The target, the cyanophage baseplate Pam3 plug gp18 domain-containing protein, offers a chemically mixed site. Phenylalanines, prolines and isoleucines lie along its strands and loops among acidic side chains. A binder must cover the greasy patches without stranding charges that give up their water.

Target sequence: MSLRPYIPIEKDNLPEKFEFPFGIQTFIFGINYNSSEGYFTVDLYKADGTALVIGEKMVANQPLWSDVINPDMPAERIIPMDESDPTTDITFDNFGTNVRLYIDNLEEVND

Starting antibody Fv: VH: EVQLVESGGGLVQPGGSLRLSCAASGFSLKKSAMHWVRQAPGKGLEWVASISNNGRYTYYADSVKGRFTISADTSKNTAYLQMNSLRAEDTAVYYCARLNHLYDSTYWGQGTLVTVSS VL: DIQMTQSPSSLSASVGDRVTITCRASQSIRELLAWYQQKPGKAPKLLIYSADELASGVPSRFSGSRSGTDFTLTISSLQPEDFATYYCQQSLSSLWTFGQGTKVEIK

The two are predicted to dock like this:
């Protein structure tokens, strides 16, 4: 059982669009796999369909869109990683089992 | 420890106004969305309003839209529910709450009773 | 709007019984459903979040499950302190909705 929440993704359903809430806002995620180059990408939209980020590459242990400064982005950090092994790279075979999109809870951080 | 304390409830005539307060301690409102949930006597829970941690987003149940306004003052770590044009059907215990769907970090206040009656 | 249809509205049970309460969402809400327990005169208490995750301090006799848009709260062996009203709540939409509640009474 994971000690950290994550966004459940079924890789066999890709490409997939789905809603997911952070705080009181609901966002739309688009998850894609580029089989030619061997990586996943994330698209992020507001609930009304407004695009926030398109084609964000998942890189192990790197928070998604960390260099984007936009007050409409979810405040939570979303990190693709293997919770048990920080040296694991993302592959199609390990995504959804060993490697997941983990969420750091903003509400757990003190000022 | 996290605490939420509501105040401002009472008896009010139809068409009147009240402002409820929710004083938070043990966490910062800058880091958390806040919610108001009400419960009419003998009835179930009804979500009323929510405000995002940064105040940019507010949402209201259709039953209160246009009459109620949720707000927060982060310098006082307090959320508010301004209730205008009150009706008998607004009679309820009003809870403020910090709810998080991803974590075991849910906290409710004790509730404050609002009675709307001639 | 996402409607949560909770059943039954009430039930009577004896200590030691297995109790099952269901909620059905009017559309997919993924796993984004919570279960609350409320005793008279008290604020609700979180039992289950994310459909099947047990909240801290909640006895292991409580469990949650999901099948599509159908969600179930199970109490494996009812105890005297479990007589209360139970609510489900969806959190996918920003317009939160609760089920109508299920009152569990001692027989």
């Amino acid at each position: 059982m994971s000690l950290r929440p994550y966004i459940p993704i079924e890789k066999d359903n890709l490409p997939e669009k789905f809603e997911f809430p952070f705080g009181i806002q609901t966002f739309i995620f688009g998850i894609n796999y580029n089989s030619s180059e061997g990586y996943f990408t994330v698209d992020l939209y507001k609930a009304d369909g407004t695009a926030l980020v398109i084609g964000e590459k998942m890189v192990a242990n790197q928070p998604l869109w960390s260099d984007v400064i936009n007050p409409d982005m979810p405040a939570e950090r979303i990190i693709p990683m293997d919770e048990s092994d920080p040296t694991t790279d993302i592959t199609f075979d390990n995504f959804g089992t060993n490697v997941r999109l983990y969420i750091d809870n903003l509400e757990e951080v003190n000022d | 420890e996290v605490q939420l304390v509501e105040s401002g409830g009472g008896l009010v005539q139809p068409g009147g106004s009240l402002r409820l307060s929710c004083a938070a301690s043990g966490f910062s409102l800058k880091k958390s969305a806040m919610h108001w949930v009400r419960q009419a006597p003998g009835k179930g829970l009804e979500w009323v309003a929510s405000i995002s941690n940064n105040g940019r987003y507010t949402y209201y149940a259709d039953s209160v839209k246009g009459r109620f306004t949720i707000s927060a003052d982060t310098s006082k770590n307090t959320a508010y529910l301004q209730m205008n044009s009150l009706r008998a059907e607004d009679t309820a215990v009003y809870y403020c709450a910090r709810l998080n769907h991803l974590y075991d970090s849910t906290y409710w206040g004790q509730g404050t009773l609002v009675t709307v009656s001639s | 709007d996402i409607q949560m249809t909770q059943s039954p509205s009430s039930l009577s049970a004896s200590v030691g019984d297995r109790v099952t309460i269901t909620c059905r969402a009017s559309q997919s809400i993924r796993e984004l459903l919570a279960w609350y327990q409320q005793k008279p005169g008290k604020a609700p208490k979180l039992l289950i979040y994310s459909a099947d995750e047990l909240a801290s301090g909640v006895p292991s006799r409580f469990s949650g499950s999901r099948s599509g848009t159908d969600f179930t709260l199970t109490i494996s062996s009812l105890q005297p302190e479990d007589f209360a009203t139970y609510y489900c709540q969806q959190s996918l939409s920003s317009l939160w909705t609760f089920g109508q509640g299920t009152k569990v009474e001692i027989k």

All structures and binding effects here come from calculation, with no measurement behind them. Numbering runs sequentially along each chain, without an antibody scheme. Binder residues are marked VH or VL, and unmarked residues belong to the target. Each variant is built on and compared with the working design, the best so far.

## VH position 33

What does VH A33S do in CDR-H1?

Prediction: It destabilizes the complex. The alanine only grazes target I24, and the serine variant cannot be placed reliably. A hydroxyl may be unwelcome beside this nonpolar side chain.

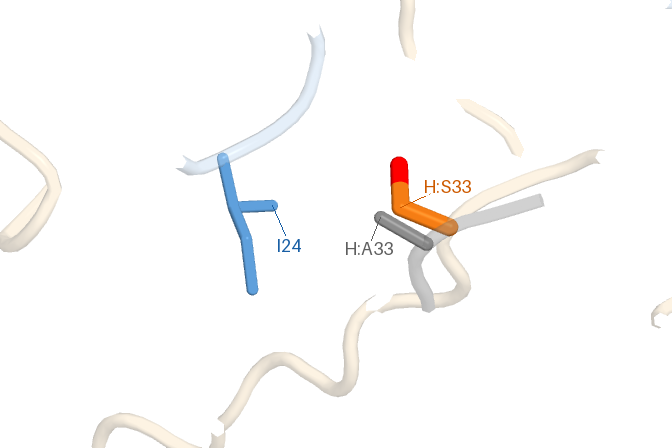
VH A33S beside target I24, with the old side chain gray, the new one orange and the target blue. Each close-up shows one of several predicted models, with close polar atoms joined by dashes; the text follows the consensus of the predictions, so the two can differ.

## VH 103 and VL 92

How do VH Y103S and VL L92N fare together?

Prediction: They are tolerated, with no gain. VH Y103 lies against P5 and N105 and hydrogen-bonds to the I103 backbone, while serine keeps no lasting contact. VL L92 meets E19 and bonds to T26 through its backbone, while asparagine merely brushes P86. The binder sits differently, so the tie says little about whether the original contacts are dispensable.

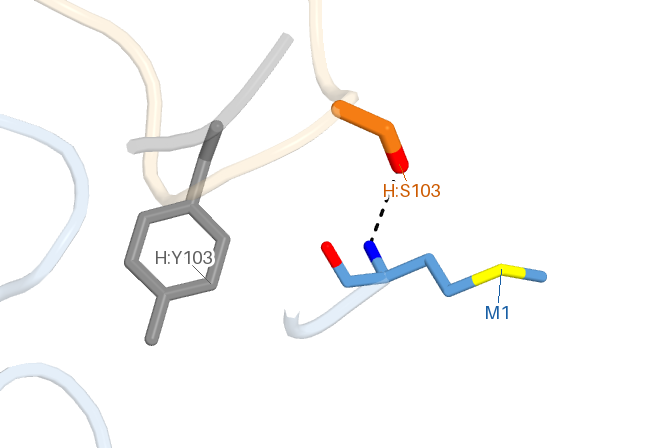
VH Y103S with target M1, the old binder overlaid on the new pose.

## VL position 32

Does VL L32I make a difference in CDR-L1?

Prediction: It strongly stabilizes the complex and enters the working design. Both isomers rest against F20 and P21, but the neighbors adjust. VH H101 and VL R30 now reach F20 and VL L92 reaches P21, although VH N100 loses its hydrogen bond to E107. Branching nearer the backbone may let the loops close more snugly around this nonpolar patch.

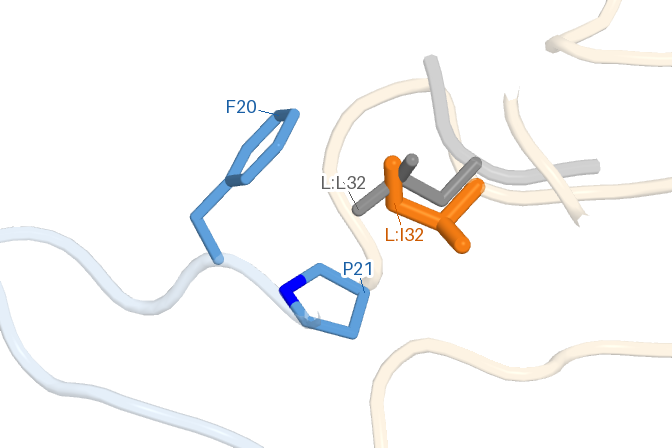
VL L32I with target F20 and P21.

## VH 57 and VL 92

What happens with VH Y57I and VL L92I?

Prediction: Binding is about unchanged, and neither is kept. At VH 57, isoleucine retains Q25 and trades the tyrosine's hydrogen bond to D72 for contact with I24. At VL 92 it keeps E19 and the backbone bond to T26 but loses P21. VH R56 also eases off P71, and VL R30 off F20. Gains and losses may cancel.

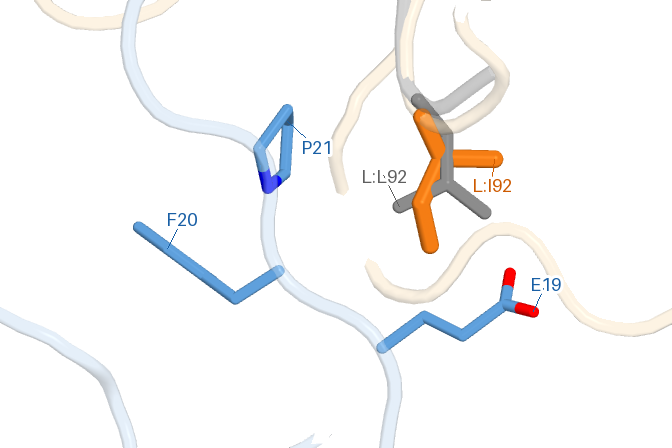
VL L92I with target E19, F20 and P21.

## VH 57 and VL 96

What about VH Y57Q with VL W96Y?

Prediction: The pair is advantageous, and both join the working design. Glutamine stays against Q25 but gives up the hydrogen bond to D72. The tyrosine at VL 96 lightly touches G23 and I24, where tryptophan made no consistent contact. These small shifts do not clearly explain the gain, and neither change can be credited alone.

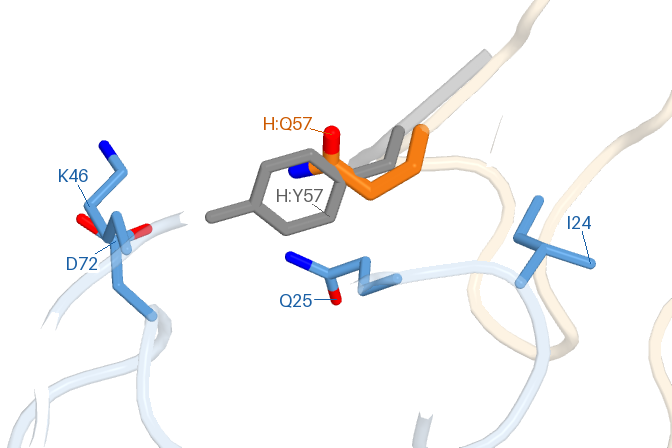
VH Y57Q with target I24, Q25, K46 and D72.

## VH 53 and VL 92

How does the complex respond to VH N53F and VL L92Y?

Prediction: It is strongly destabilized, and no trustworthy arrangement emerges. VH N53 has no regular contact with the target, whereas VL L92 fits against E19 and P21. A ring could crowd that spot, though either change may be responsible.

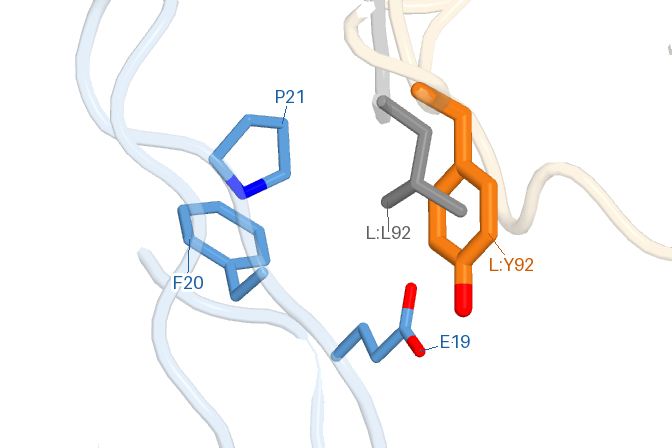
VL L92Y with target E19, F20 and P21.

## VH 56 and VL 32

What follows from VH R56K and VL I32Y?

Prediction: The variant binds much worse. VH R56 lies along P71, hydrogen-bonds to its backbone and forms a salt bridge with D72, while VL I32 sits against P21. Lysine keeps the charge without arginine's flat, multi-donor tip, and tyrosine adds bulk. Either could matter, but the modelled placement is too uncertain to tell.

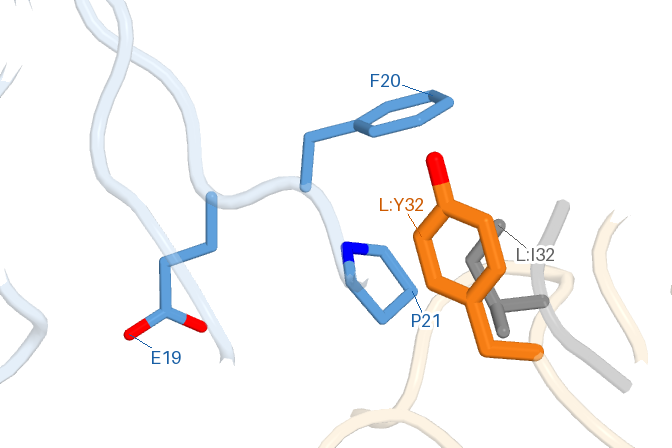
VL I32Y with target E19, F20 and P21.

## VH 98 and VL 32

What is the effect of VH R98H with VL I32F?

Prediction: They are very damaging. Histidine lies against E107 and hydrogen-bonds to it, where arginine here only skims it. Phenylalanine covers F20 as well as P21. Elsewhere, however, VH H101 loses F20 and VL E31 loses P8. The ring may push its neighbors away, or the loss of positive charge near E107 may be costly.

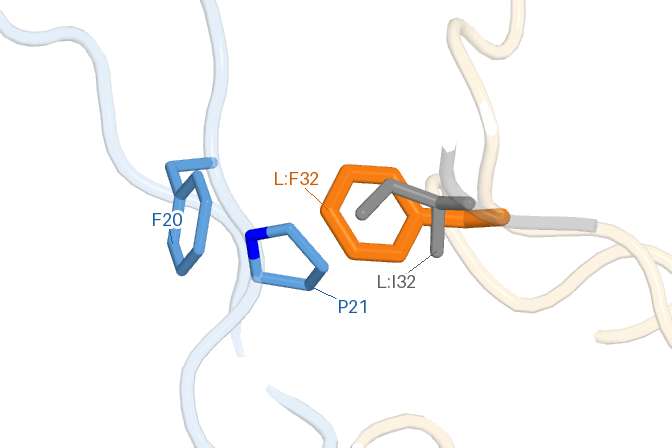
VL I32F with target F20 and P21.

## VL position 93

How does VL S93N fare in CDR-L3?

Prediction: It binds worse. Serine and asparagine both just brush T26. VH Y103 gains a hydrogen bond to the N105 backbone, while VH Q57 loses Q25. The larger side chain may shift the fit, but the contacts give no clear cause.

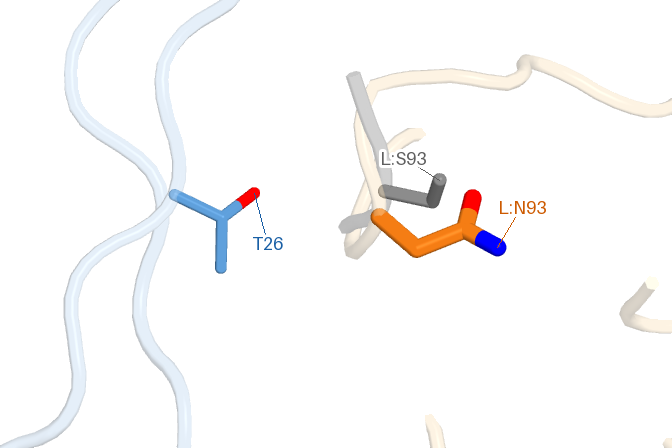
VL S93N with target T26.

## VH 31 and VH 100

What do VH K31Y and VH N100R do together?

Prediction: They destabilize the complex. Lysine rests against E107, which tyrosine hardly reaches. Arginine replaces the asparagine's hydrogen bond to E107 with salt bridges to E107 and E108. Exposed salt bridges often repay little of their desolvation cost, so they may not offset the lost lysine.

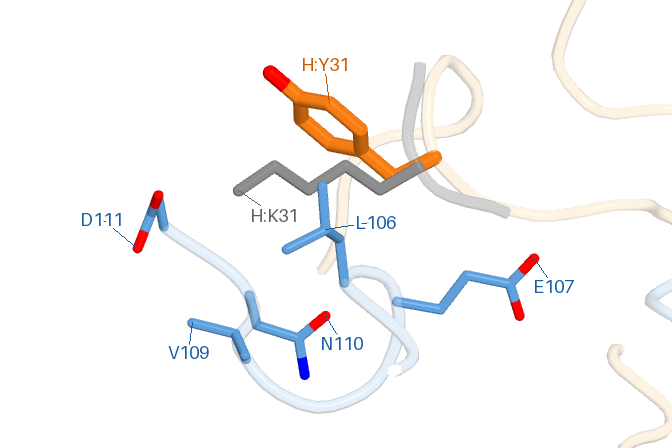
VH K31Y with target L106, E107, V109, N110 and D111.

## VH position 102

What does VH L102Y do in CDR-H3?

Prediction: It binds better and is carried forward. Leucine contacts P5 and I103. Tyrosine keeps both, reaches F20 and hydrogen-bonds to the P21 backbone. VH H101 gives up F20 and switches its hydrogen bond from the backbone of P21 to that of G23, while VL L92 gains F20. Tyrosine seems to suit a nonpolar hollow edged by exposed backbone.

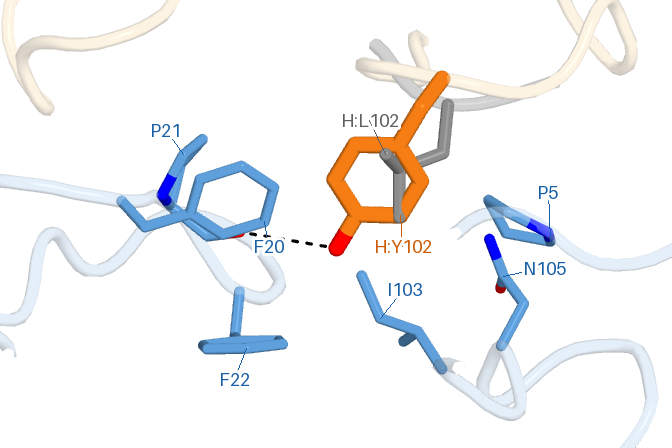
VH L102Y with target P5, F20, P21, F22, I103 and N105.

## VL position 96

What comes of VL Y96G?

Prediction: It is highly damaging, leaving no dependable model of the complex. The tyrosine's slight contact with G23 and I24 hardly explains this. Since tryptophan also allows a defined complex, a ring here may support the binder's own loops, where glycine leaves a gap.

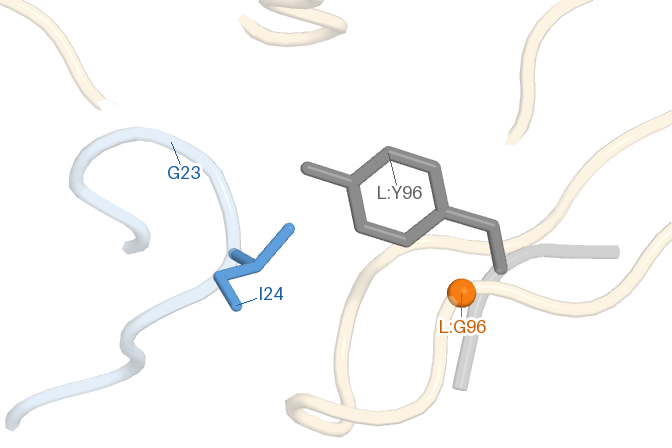
VL Y96G with target G23 and I24.

## Another residue at VL 93

How does VL S93D compare with serine?

Prediction: It binds far worse. Serine has only glancing contact with T26, and the aspartate variant has no well-defined placement. As asparagine also fares poorly, size may matter, with negative charge an added burden against this acidic target.

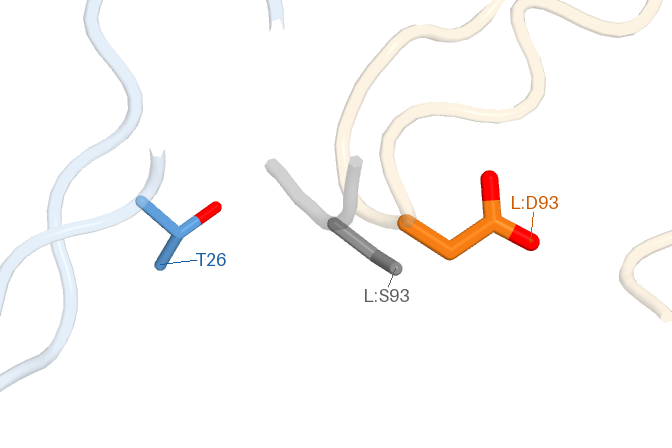
VL S93D with target T26.

## VL position 91

What happens with VL S91R?

Prediction: The complex is strongly destabilized. Both side chains make only marginal contact with P21. VH Y102 picks up F22 and a hydrogen bond to E76, but VH R56 loses its bond to the P71 backbone and VL R30 loses F20. Arginine finds no acidic partner on the target and may distort the surrounding loops.

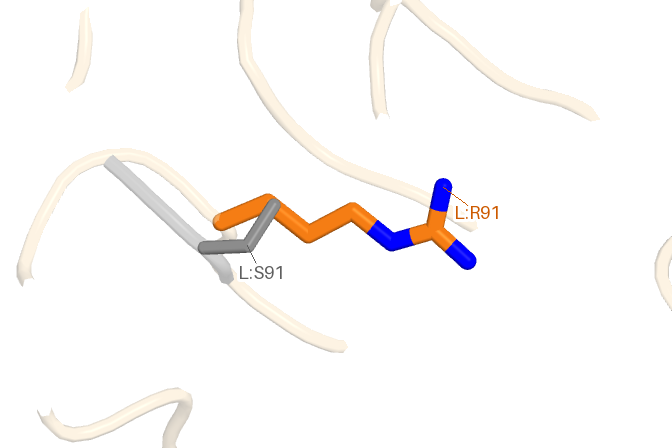
VL S91R, with no target residue close enough to draw.

## VH 59 and VH 100

What is the result of VH Y59V with VH N100Y?

Prediction: The pair is severely damaging, and the binder's position becomes uncertain. VH Y59 covers I24, which valine may be too short to reach. VH N100 hydrogen-bonds to E107, a geometry tyrosine may be too long to match. Their effects cannot be separated.

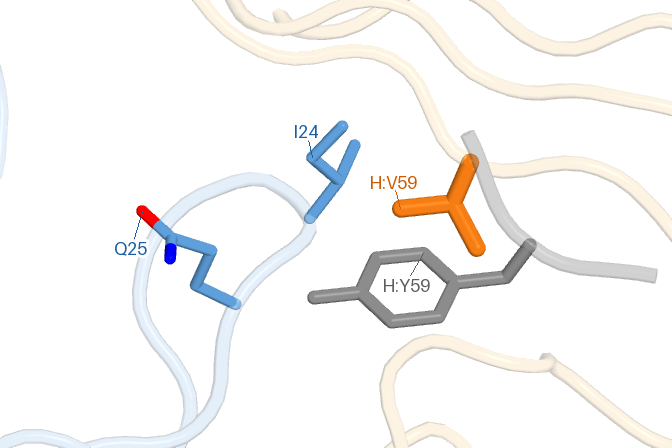
VH Y59V with target I24 and Q25.

## VL position 92

What does VL L92F do on its own?

Prediction: It greatly destabilizes the complex. Leucine nestles against E19, F20 and P21, with its backbone bonded to T26, while phenylalanine yields no credible arrangement. Together with the tolerated isoleucine pairing and the damaging tyrosine pairing, this suggests too little room for a ring.

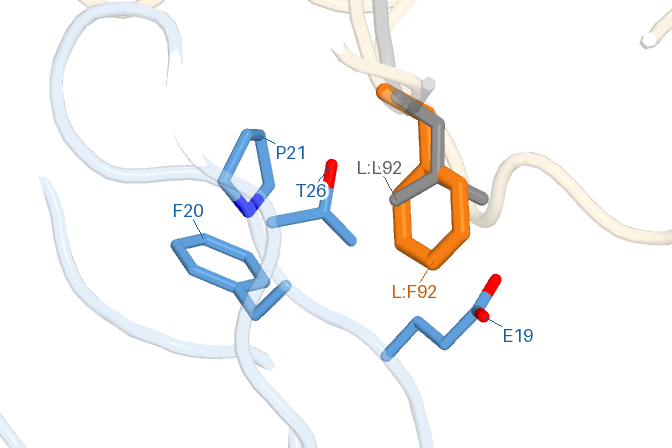
VL L92F with target E19, F20, P21 and T26, the variant overlaid on the earlier design's pose.

## VH position 101

How does VH H101N fare?

Prediction: It binds worse. Asparagine preserves both the contact with P21 and the hydrogen bond to the G23 backbone, though VH R56 loses its bond to the P71 backbone. Histidine's ring may cover proline better, but the local contacts do not settle it.

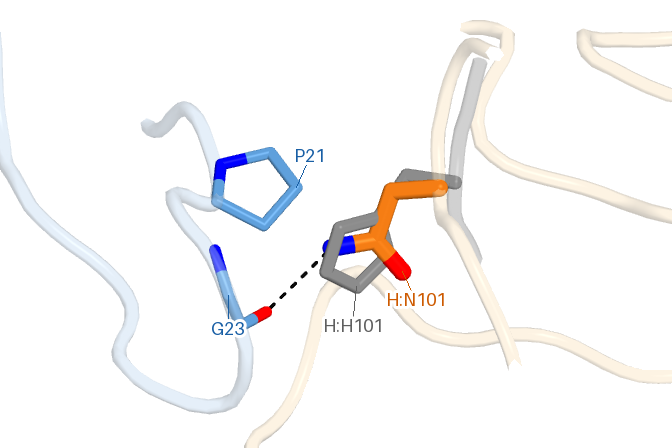
VH H101N with target P21 and G23.

## What this target wants

The best design carries VH Y57Q, VH L102Y, VL L32I and VL W96Y. It is predicted to bind far better than the start, with a confidently modelled interface.

Final sequence: VH: EVQLVESGGGLVQPGGSLRLSCAASGFSLKKSAMHWVRQAPGKGLEWVASISNNGRQTYYADSVKGRFTISADTSKNTAYLQMNSLRAEDTAVYYCARLNHYYDSTYWGQGTLVTVSS VL: DIQMTQSPSSLSASVGDRVTITCRASQSIREILAWYQQKPGKAPKLLIYSADELASGVPSRFSGSRSGTDFTLTISSLQPEDFATYYCQQSLSSLYTFGQGTKVEIK

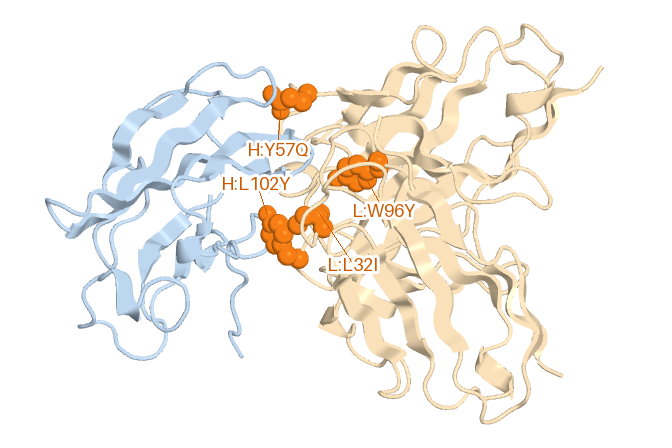
The final complex, with the target pale blue, the binder pale orange and the changed side chains as orange spheres.

The predictions favor a close fit around target F20 and P21. That means isoleucine at VL 32, leucine at VL 92, histidine at VH 101, and a tyrosine at VH 102 that combines nonpolar contact with a bond to the target backbone. VL R30 and VH Y103 extend this coverage to F18 and P5.

Around target I24, the favored design keeps VH A33 small and nonpolar, alongside VH S50, VH S52, VH Y59 and the pairing of VH Q57 with VL Y96. At the polar edges, VH R98 and VH N100 engage E107, and VH R56 bonds to the P71 backbone, though no variant tests these three individually.

The predictions argue against a ring at VL 92, and less certainly at VL 32. They also disfavor glycine at VL 96 and larger or charged replacements for the serines at VL 91 and VL 93. Although the target is acidic, neither variant that introduces an arginine is predicted to help.